# Mutational analysis of a minibinder against an unannotated Actinomycetota protein

The target was an unannotated protein from an Actinomycetota bacterium.

Target sequence: MIDACPSSSTDSVWVSGDGNTDEGIISTTSGFFCTFAEVGSHVSTGDLLGEVIDAEGLLCESVYAPSSGIVMLMRRATRVLVGDTLAIIASQL

Starting binder sequence: PSKRQMEEFRLLFEEFMNEVIEDLEDEEDAEDARILLEILSEKMKQGNVNALKTSMLVIDYYAGQSKSKRIKRLARRLRRLYKRMQ

Computed backbone of the complex, before any changes:
């Protein structure tokens, strides 16, 4: 029975979803996104994809893969705002 | 979706992504776009319908970032076609 796992308490890069779907990973903070993953590579759930460093330079928020799949998009090191897409993982290809 | 619809989408997606690649100033961004185009186009050739949904996410991302009216028009055509294939 694979159901009702508790939600992660980490919500800085919360990925909304009712199941394993291709969804964008959305930034929950403003800052600079630094990527560690490459488009076309395979990642596993929990792999570190990148970090968002806030504008004050004090907070570094890690961005993890919410699923296994192929990286279809990684926003390169640019300024990001709350709600910007950071990455897309294709889990159903 | 029929084989004809899949091929129509694939060709239009290639046209869209080629316009995006030409519009991108950063060569690393352009190379990333070329890689994902190759992967998604190949999955569509294989009949993988999940590639359609992934492609629409990519299309929405690039169309939202672009100021090009041509890119935005291609995105609207792709979305219309996608809706017909559902």
């Amino acid at each position: 029975m694979i159901d009702a796992c508790p939600s992660s308490s980490t919500d800085s890069v919360w990925v909304s979803g009712d199941g394993n779907t291709d969804e964008g990973i959305i930034s929950t903070t403003s800052g600079f996104f630094c990527t560690f993953a490459e488009v076309g590579s395979h990642v596993s759930t929990g792999d570190l994809l990148g970090e968002v460093i806030d504008a004050e330079g004090l907070l570094c928020e890690s961005v993890y893969a919410p699923s296994s799949g192929i990286v279809m998009l990684m926003r390169r090191a640019t300024r990001v705002l709350v709600g910007d897409t950071l990455a897309i993982i294709a889990s159903q290809l | 979706p029929s084989k004809r619809q899949m091929e129509e989408f694939r060709l239009l997606f290639e046209e869209f992504m080629n316009e995006v690649i030409e519009d991108l100033e950063d060569e690393e961004d352009a190379e990333d776009a070329r890689i994902l185009l190759e992967i998604l186009s190949e999955k569509m050739k294989q009949g993988n319908v999940n590639a359609l949904k992934t492609s629409m996410l990519v299309i929405d991302y690039y169309a939202g970032q672009s100021k090009s009216k041509r890119i935005k028009r291609l995105a609207r055509r792709l979305r219309r076609l996608y809706k017909r294939m559902q």

All structures and effects described here were predicted by computation, and none was measured.

## 1. Asp29Glu and Ile39Ser

The variant combining Asp29Glu and Ile39Ser showed a large drop in predicted affinity against the starting design, which remained the reference. In the binder's second helix, Asp29 had formed a salt bridge with target Arg76, and Ile39 had rested against target Met72. The variant could not be placed reliably on the target. Losing the hydrophobic isoleucine may have been costly, as may lengthening the acidic side chain.

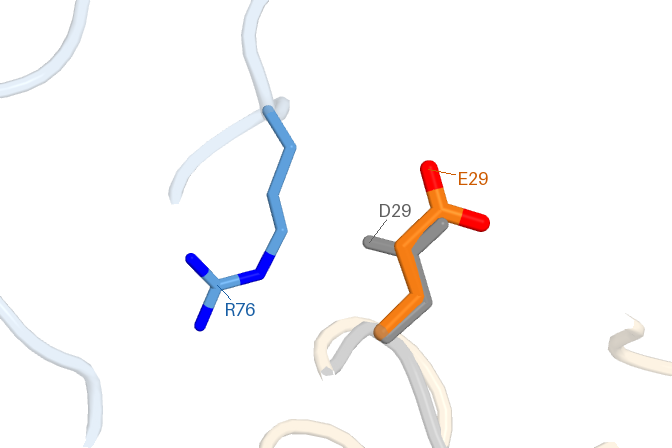
Asp29Glu near target Arg76, with the variant laid onto the reference pose (old side chain gray, new side chain orange, target residues blue). Dashes in these pictures mark polar contacts in a single prediction; the text follows the consensus of the predictions, so the two can differ.

## 2. Leu40Ile and Tyr61Phe

The net result of Leu40Ile and Tyr61Phe was poorer predicted binding, and neither was kept. Binder Leu40 had contacted target Met72 and Leu93, while Tyr61, in the binder's third helix, had lain against target Leu73 and Thr85. No dependable binding mode emerged, so it was unclear whether the altered branching or the missing hydroxyl mattered more.

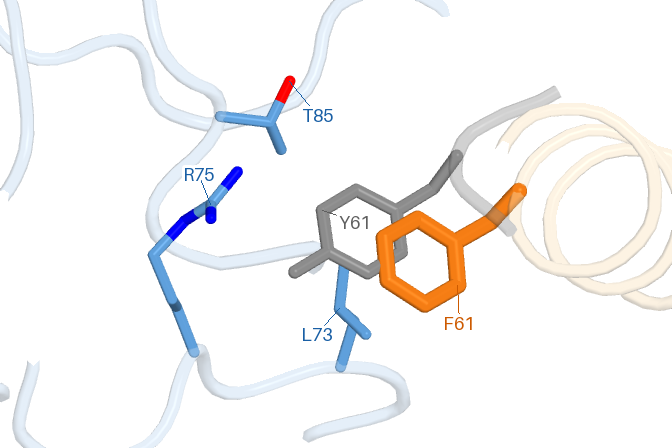
Tyr61Phe beside target Leu73, Arg75 and Thr85.

## 3. Glu28Arg and Leu57Arg

With Glu28Arg and Leu57Arg, the binder's modelled hold was neither appreciably tighter nor looser, and the reference stood. Binder Arg28 replaced a salt bridge to target Arg76 with a pairing of like charges, and binder Asp32 came near the similarly charged target Glu38. Binder Arg57 retained the leucine's contact with target Ile88, met target Glu23 and hydrogen-bonded to the backbone of target Asp22. Gains and penalties may have cancelled.

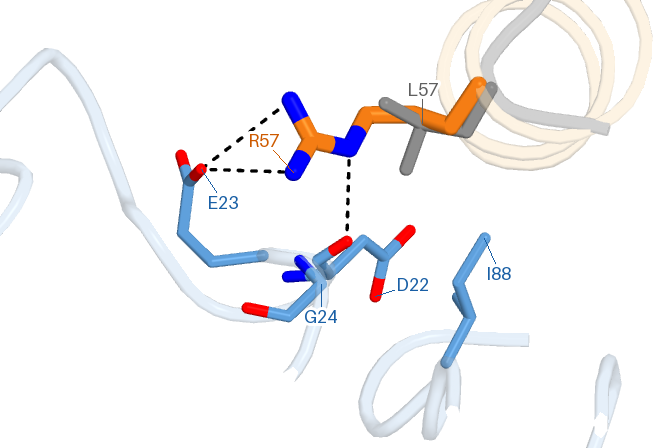
Leu57Arg among target Asp22, Glu23, Gly24 and Ile88.

## 4. Ile35Val and Asn48Phe

Bearing Ile35Val and Asn48Phe, the binder probably bound less strongly in the prediction, and both were set aside. The smaller Val35 still touched target Val39, as binder Leu36 now did too. Binder loop residue Asn48 had grazed target Gln92 and Leu93, whereas phenylalanine found no stable partner, apparently adding hydrophobic surface without burying it against the target.

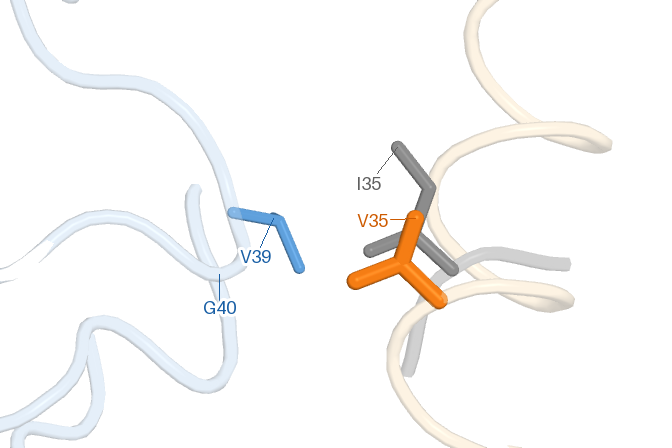
Ile35Val next to target Val39 and Gly40.

## 5. Gln65Arg

Gln65Arg lowered the predicted affinity and was not retained. Gln65, in the binder's third helix, had made only marginal contact with target Arg75. The mutation put a second positive charge beside that residue, making repulsion the likely explanation.

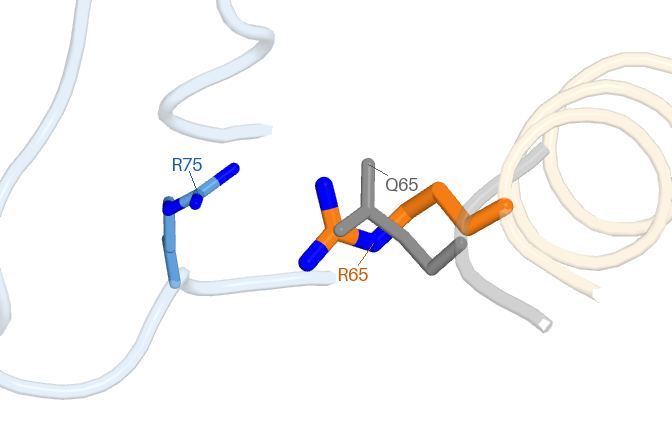
Gln65Arg and target Arg75.

## 6. Asn48Leu

For Asn48Leu, the computed outcome was poorer binding, leaving the reference unchanged. The binder's asparagine had only brushed target Gln92 and Leu93, and the variant's position on the target was uncertain. The contacts did not explain the loss, although this loop may prefer a polar residue to either leucine or phenylalanine.

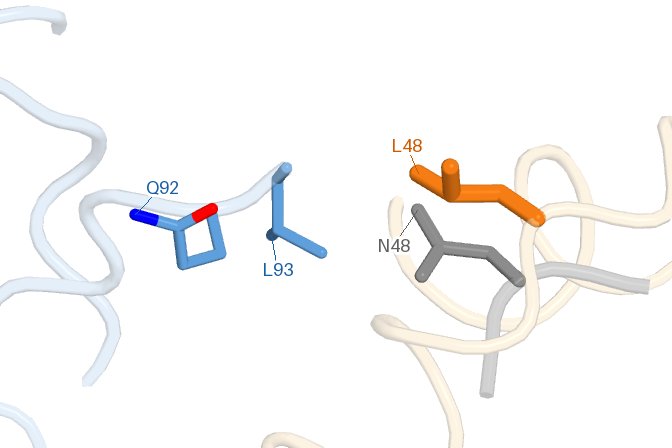
Asn48Leu near target Gln92 and Leu93.

## 7. Lys43Leu

Lys43Leu loosened the binder's predicted hold and was discarded. Like the lysine, the leucine in the second helix leaned on target Leu93, and binder Leu36 gained a contact with target Val39. These contacts offered no clear cause, but greater hydrophobicity at position 43 was evidently not sufficient to help.

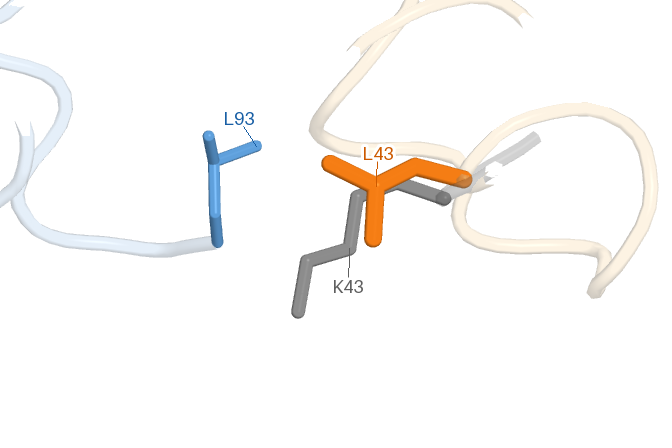
Lys43Leu beside target Leu93.

## 8. Asp32Asn and Lys53Arg

Carrying Asp32Asn and Lys53Arg, the binder was expected to bind less strongly, so the reference was kept. Binder Asp32 had touched target Val39 and formed a salt bridge with target Arg76, whereas binder Lys53 had scarcely reached target Asp22. A neutral amide cannot form that salt bridge, a plausible cause, but the modelled complex was too uncertain to confirm it.

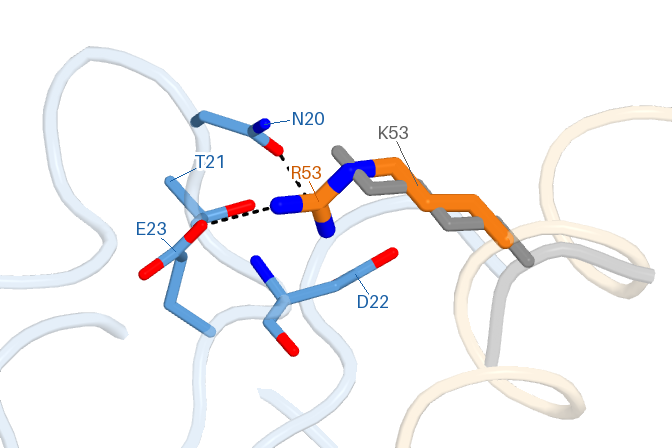
Lys53Arg near target Asn20, Thr21, Asp22 and Glu23.

## 9. Ile35Met and Ala51Gly

With Ile35Met and Ala51Gly, predicted affinity fell, and neither was adopted. Binder Ile35 had sat against target Val39, and binder Ala51 had lightly touched target Leu93. No trustworthy complex was obtained. Flexible methionine may have fitted less well, or glycine may have destabilized the third helix.

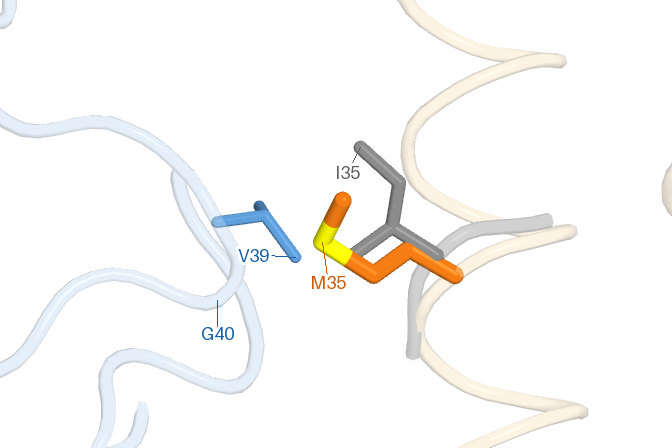
Ile35Met next to target Val39 and Gly40.

## 10. Asp32Asn and Tyr61Phe

Taken together, Asp32Asn and Tyr61Phe gave poorer predicted binding and were dropped. Binder Asn32 still touched target Val39 but lost the salt bridge to target Arg76, which gained one with binder Asp26. Binder Phe61 stayed on target Leu73 while exchanging target Thr85 for Arg75. Both mutations had appeared in earlier unfavorable pairs, suggesting roles for the charge and the hydroxyl, though neither was tested alone.

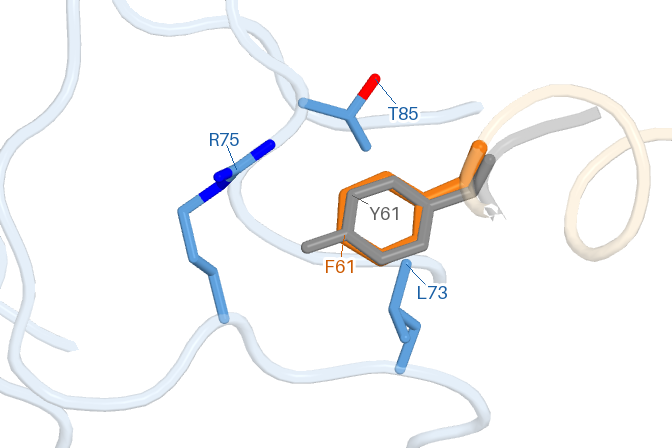
Tyr61Phe with target Leu73, Arg75 and Thr85.

## 11. Asp32Phe and Leu40Met

Asp32Phe and Leu40Met made the modelled hold far looser, and the reference stayed in place. The variant had no well-defined placement. Phenylalanine removed a charge partner of target Arg76 and added bulk, while methionine may have disturbed the fit against target Met72 and Leu93. Either could have contributed.

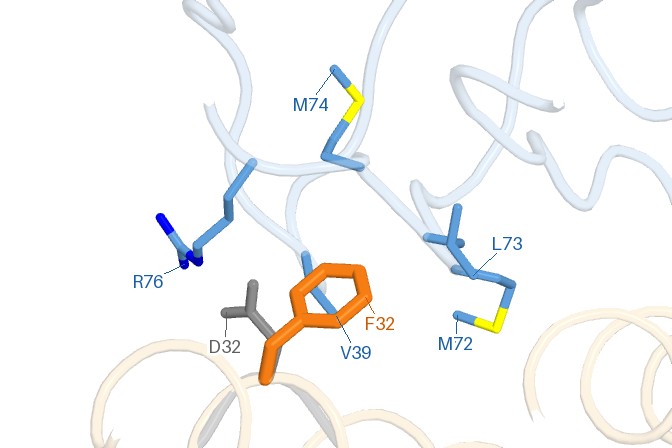
Asp32Phe, with the variant laid onto the reference pose, among target Val39, Met72, Leu73, Met74 and Arg76.

## 12. Lys43Tyr

Bearing Lys43Tyr, the binder was predicted to bind more strongly and became the new reference. The tyrosine preserved the contact with target Leu93 and also reached Ile70 on a target strand. Since leucine had been unfavorable here, the benefit probably came from the ring's reach and shape rather than from removing the charge.

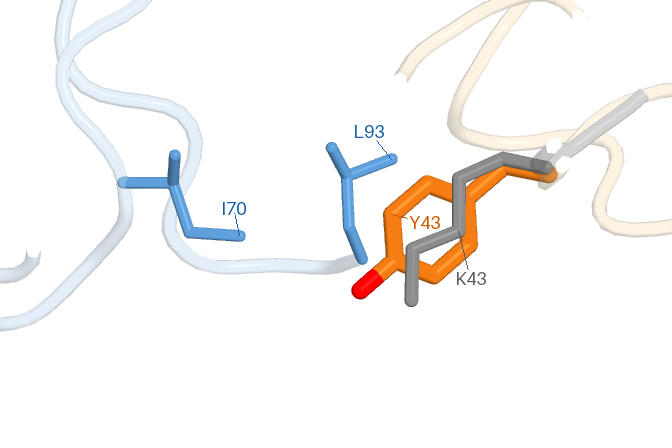
Lys43Tyr beside target Ile70 and Leu93.

## 13. Asn50Ser and Thr54Ile

Adding Asn50Ser and Thr54Ile to the Tyr43 reference reduced predicted affinity, and the pair was not carried forward. In the binder's third helix, Ser50 still touched target Gln92 but lost the asparagine's hydrogen bond to its backbone. Binder Ile54 kept the threonine's contacts with target Met72 and Ala90 and added Leu93, while binder Leu36 met target Val39. The lost bond or the bulkier isoleucine may have outweighed the additional hydrophobic contact.

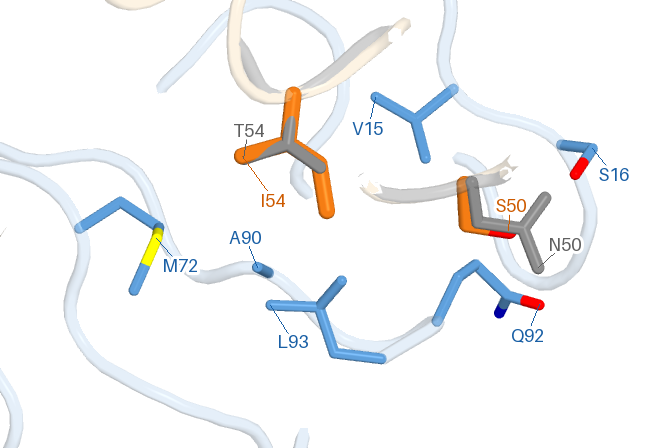
Thr54Ile and Asn50Ser, with the reference binder laid onto the new pose, near target Met72, Ala90, Gln92 and Leu93.

## 14. Leu36Phe

The result for Leu36Phe was far poorer predicted binding, and it was rejected. Leu36, in the binder's second helix, had lain against target Met72. The variant could not be positioned with confidence, possibly because the rigid ring was too large for the space beside that strand.

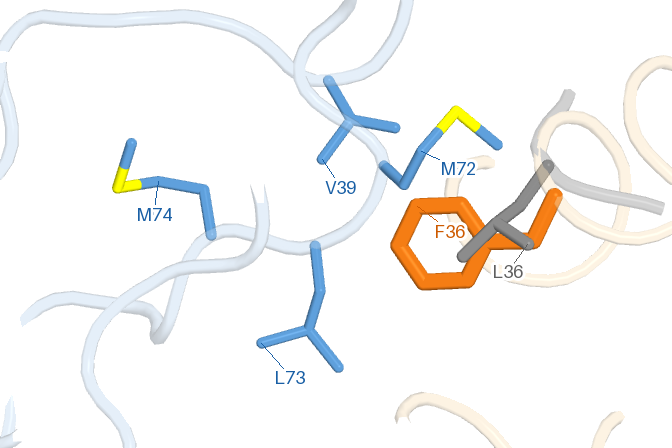
Leu36Phe among target Val39, Met72, Leu73 and Met74.

## 15. Leu36Ser and Asn50Ser

With Leu36Ser and Asn50Ser, the predicted hold became far tighter, and both joined Tyr43 in the reference. Binder Ser36 replaced a hydrophobic contact with target Met72 by a hydrogen bond to its backbone. Binder Ser50 again touched target Gln92 without the hydrogen bond, and binder Asp29 lost its salt bridge to target Arg76. A small hydroxyl side chain can satisfy exposed backbone groups on a strand, making Ser36 a plausible source of the gain, but neither mutation was isolated.

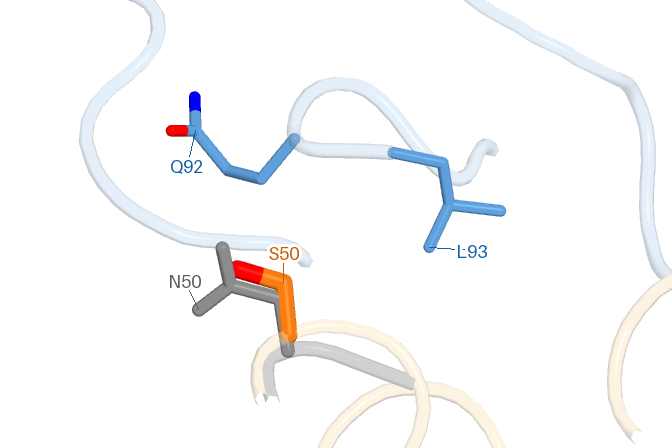
Asn50Ser near target Gln92 and Leu93.

## 16. Glu25Lys

Carrying Glu25Lys, the binder was expected to bind with essentially unchanged strength, and the mutation was not kept. Neither side chain at this loop position made a lasting contact with the target, which probably explained why the charge reversal was tolerated.

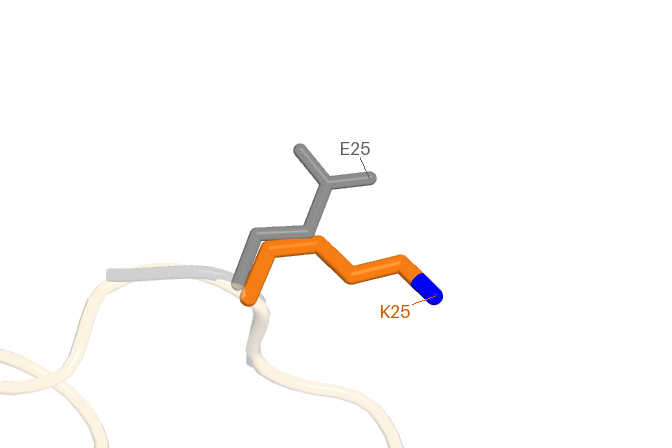
Glu25Lys, with no target residue close enough to be drawn.

## Final design and interface preferences

The best design carried Leu36Ser, Lys43Tyr and Asn50Ser and was predicted to bind far more strongly than the starting design. Its interface was modelled with confidence, although binder Tyr43 now contacted target Leu93 without Ile70.

Final binder sequence: PSKRQMEEFRLLFEEFMNEVIEDLEDEEDAEDARISLEILSEYMKQGNVSALKTSMLVIDYYAGQSKSKRIKRLARRLRRLYKRMQ

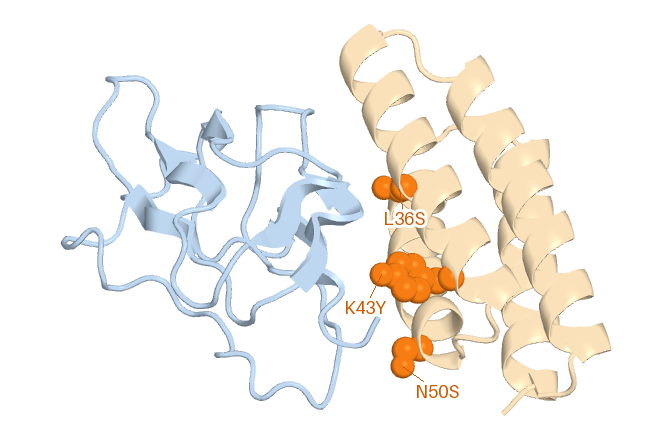
The final complex, with the target pale blue, the binder pale orange and the side chains that differ from the start as orange spheres.

The predictions favored a binder that surrounded target Met72, with a small hydrogen-bonding serine at position 36 and side-chain contact from Ile39, Leu40 and Thr54. Binder Tyr43 covered target Leu93, binder Ile35 met target Val39, and binder Tyr61 lay on target Leu73 and Thr85. Opposite target Arg76, an acidic residue at binder position 32 appeared most valuable, since every variant lacking it fared worse, albeit always with a second mutation. Serine at binder position 50 was favored only alongside Ser36.

The predictions disfavored phenylalanine at binder position 36, leucine at 43, hydrophobic residues at loop position 48, and a positive charge at 65 beside target Arg75. Overall, they rewarded a close fit of shape and polarity more than added hydrophobicity.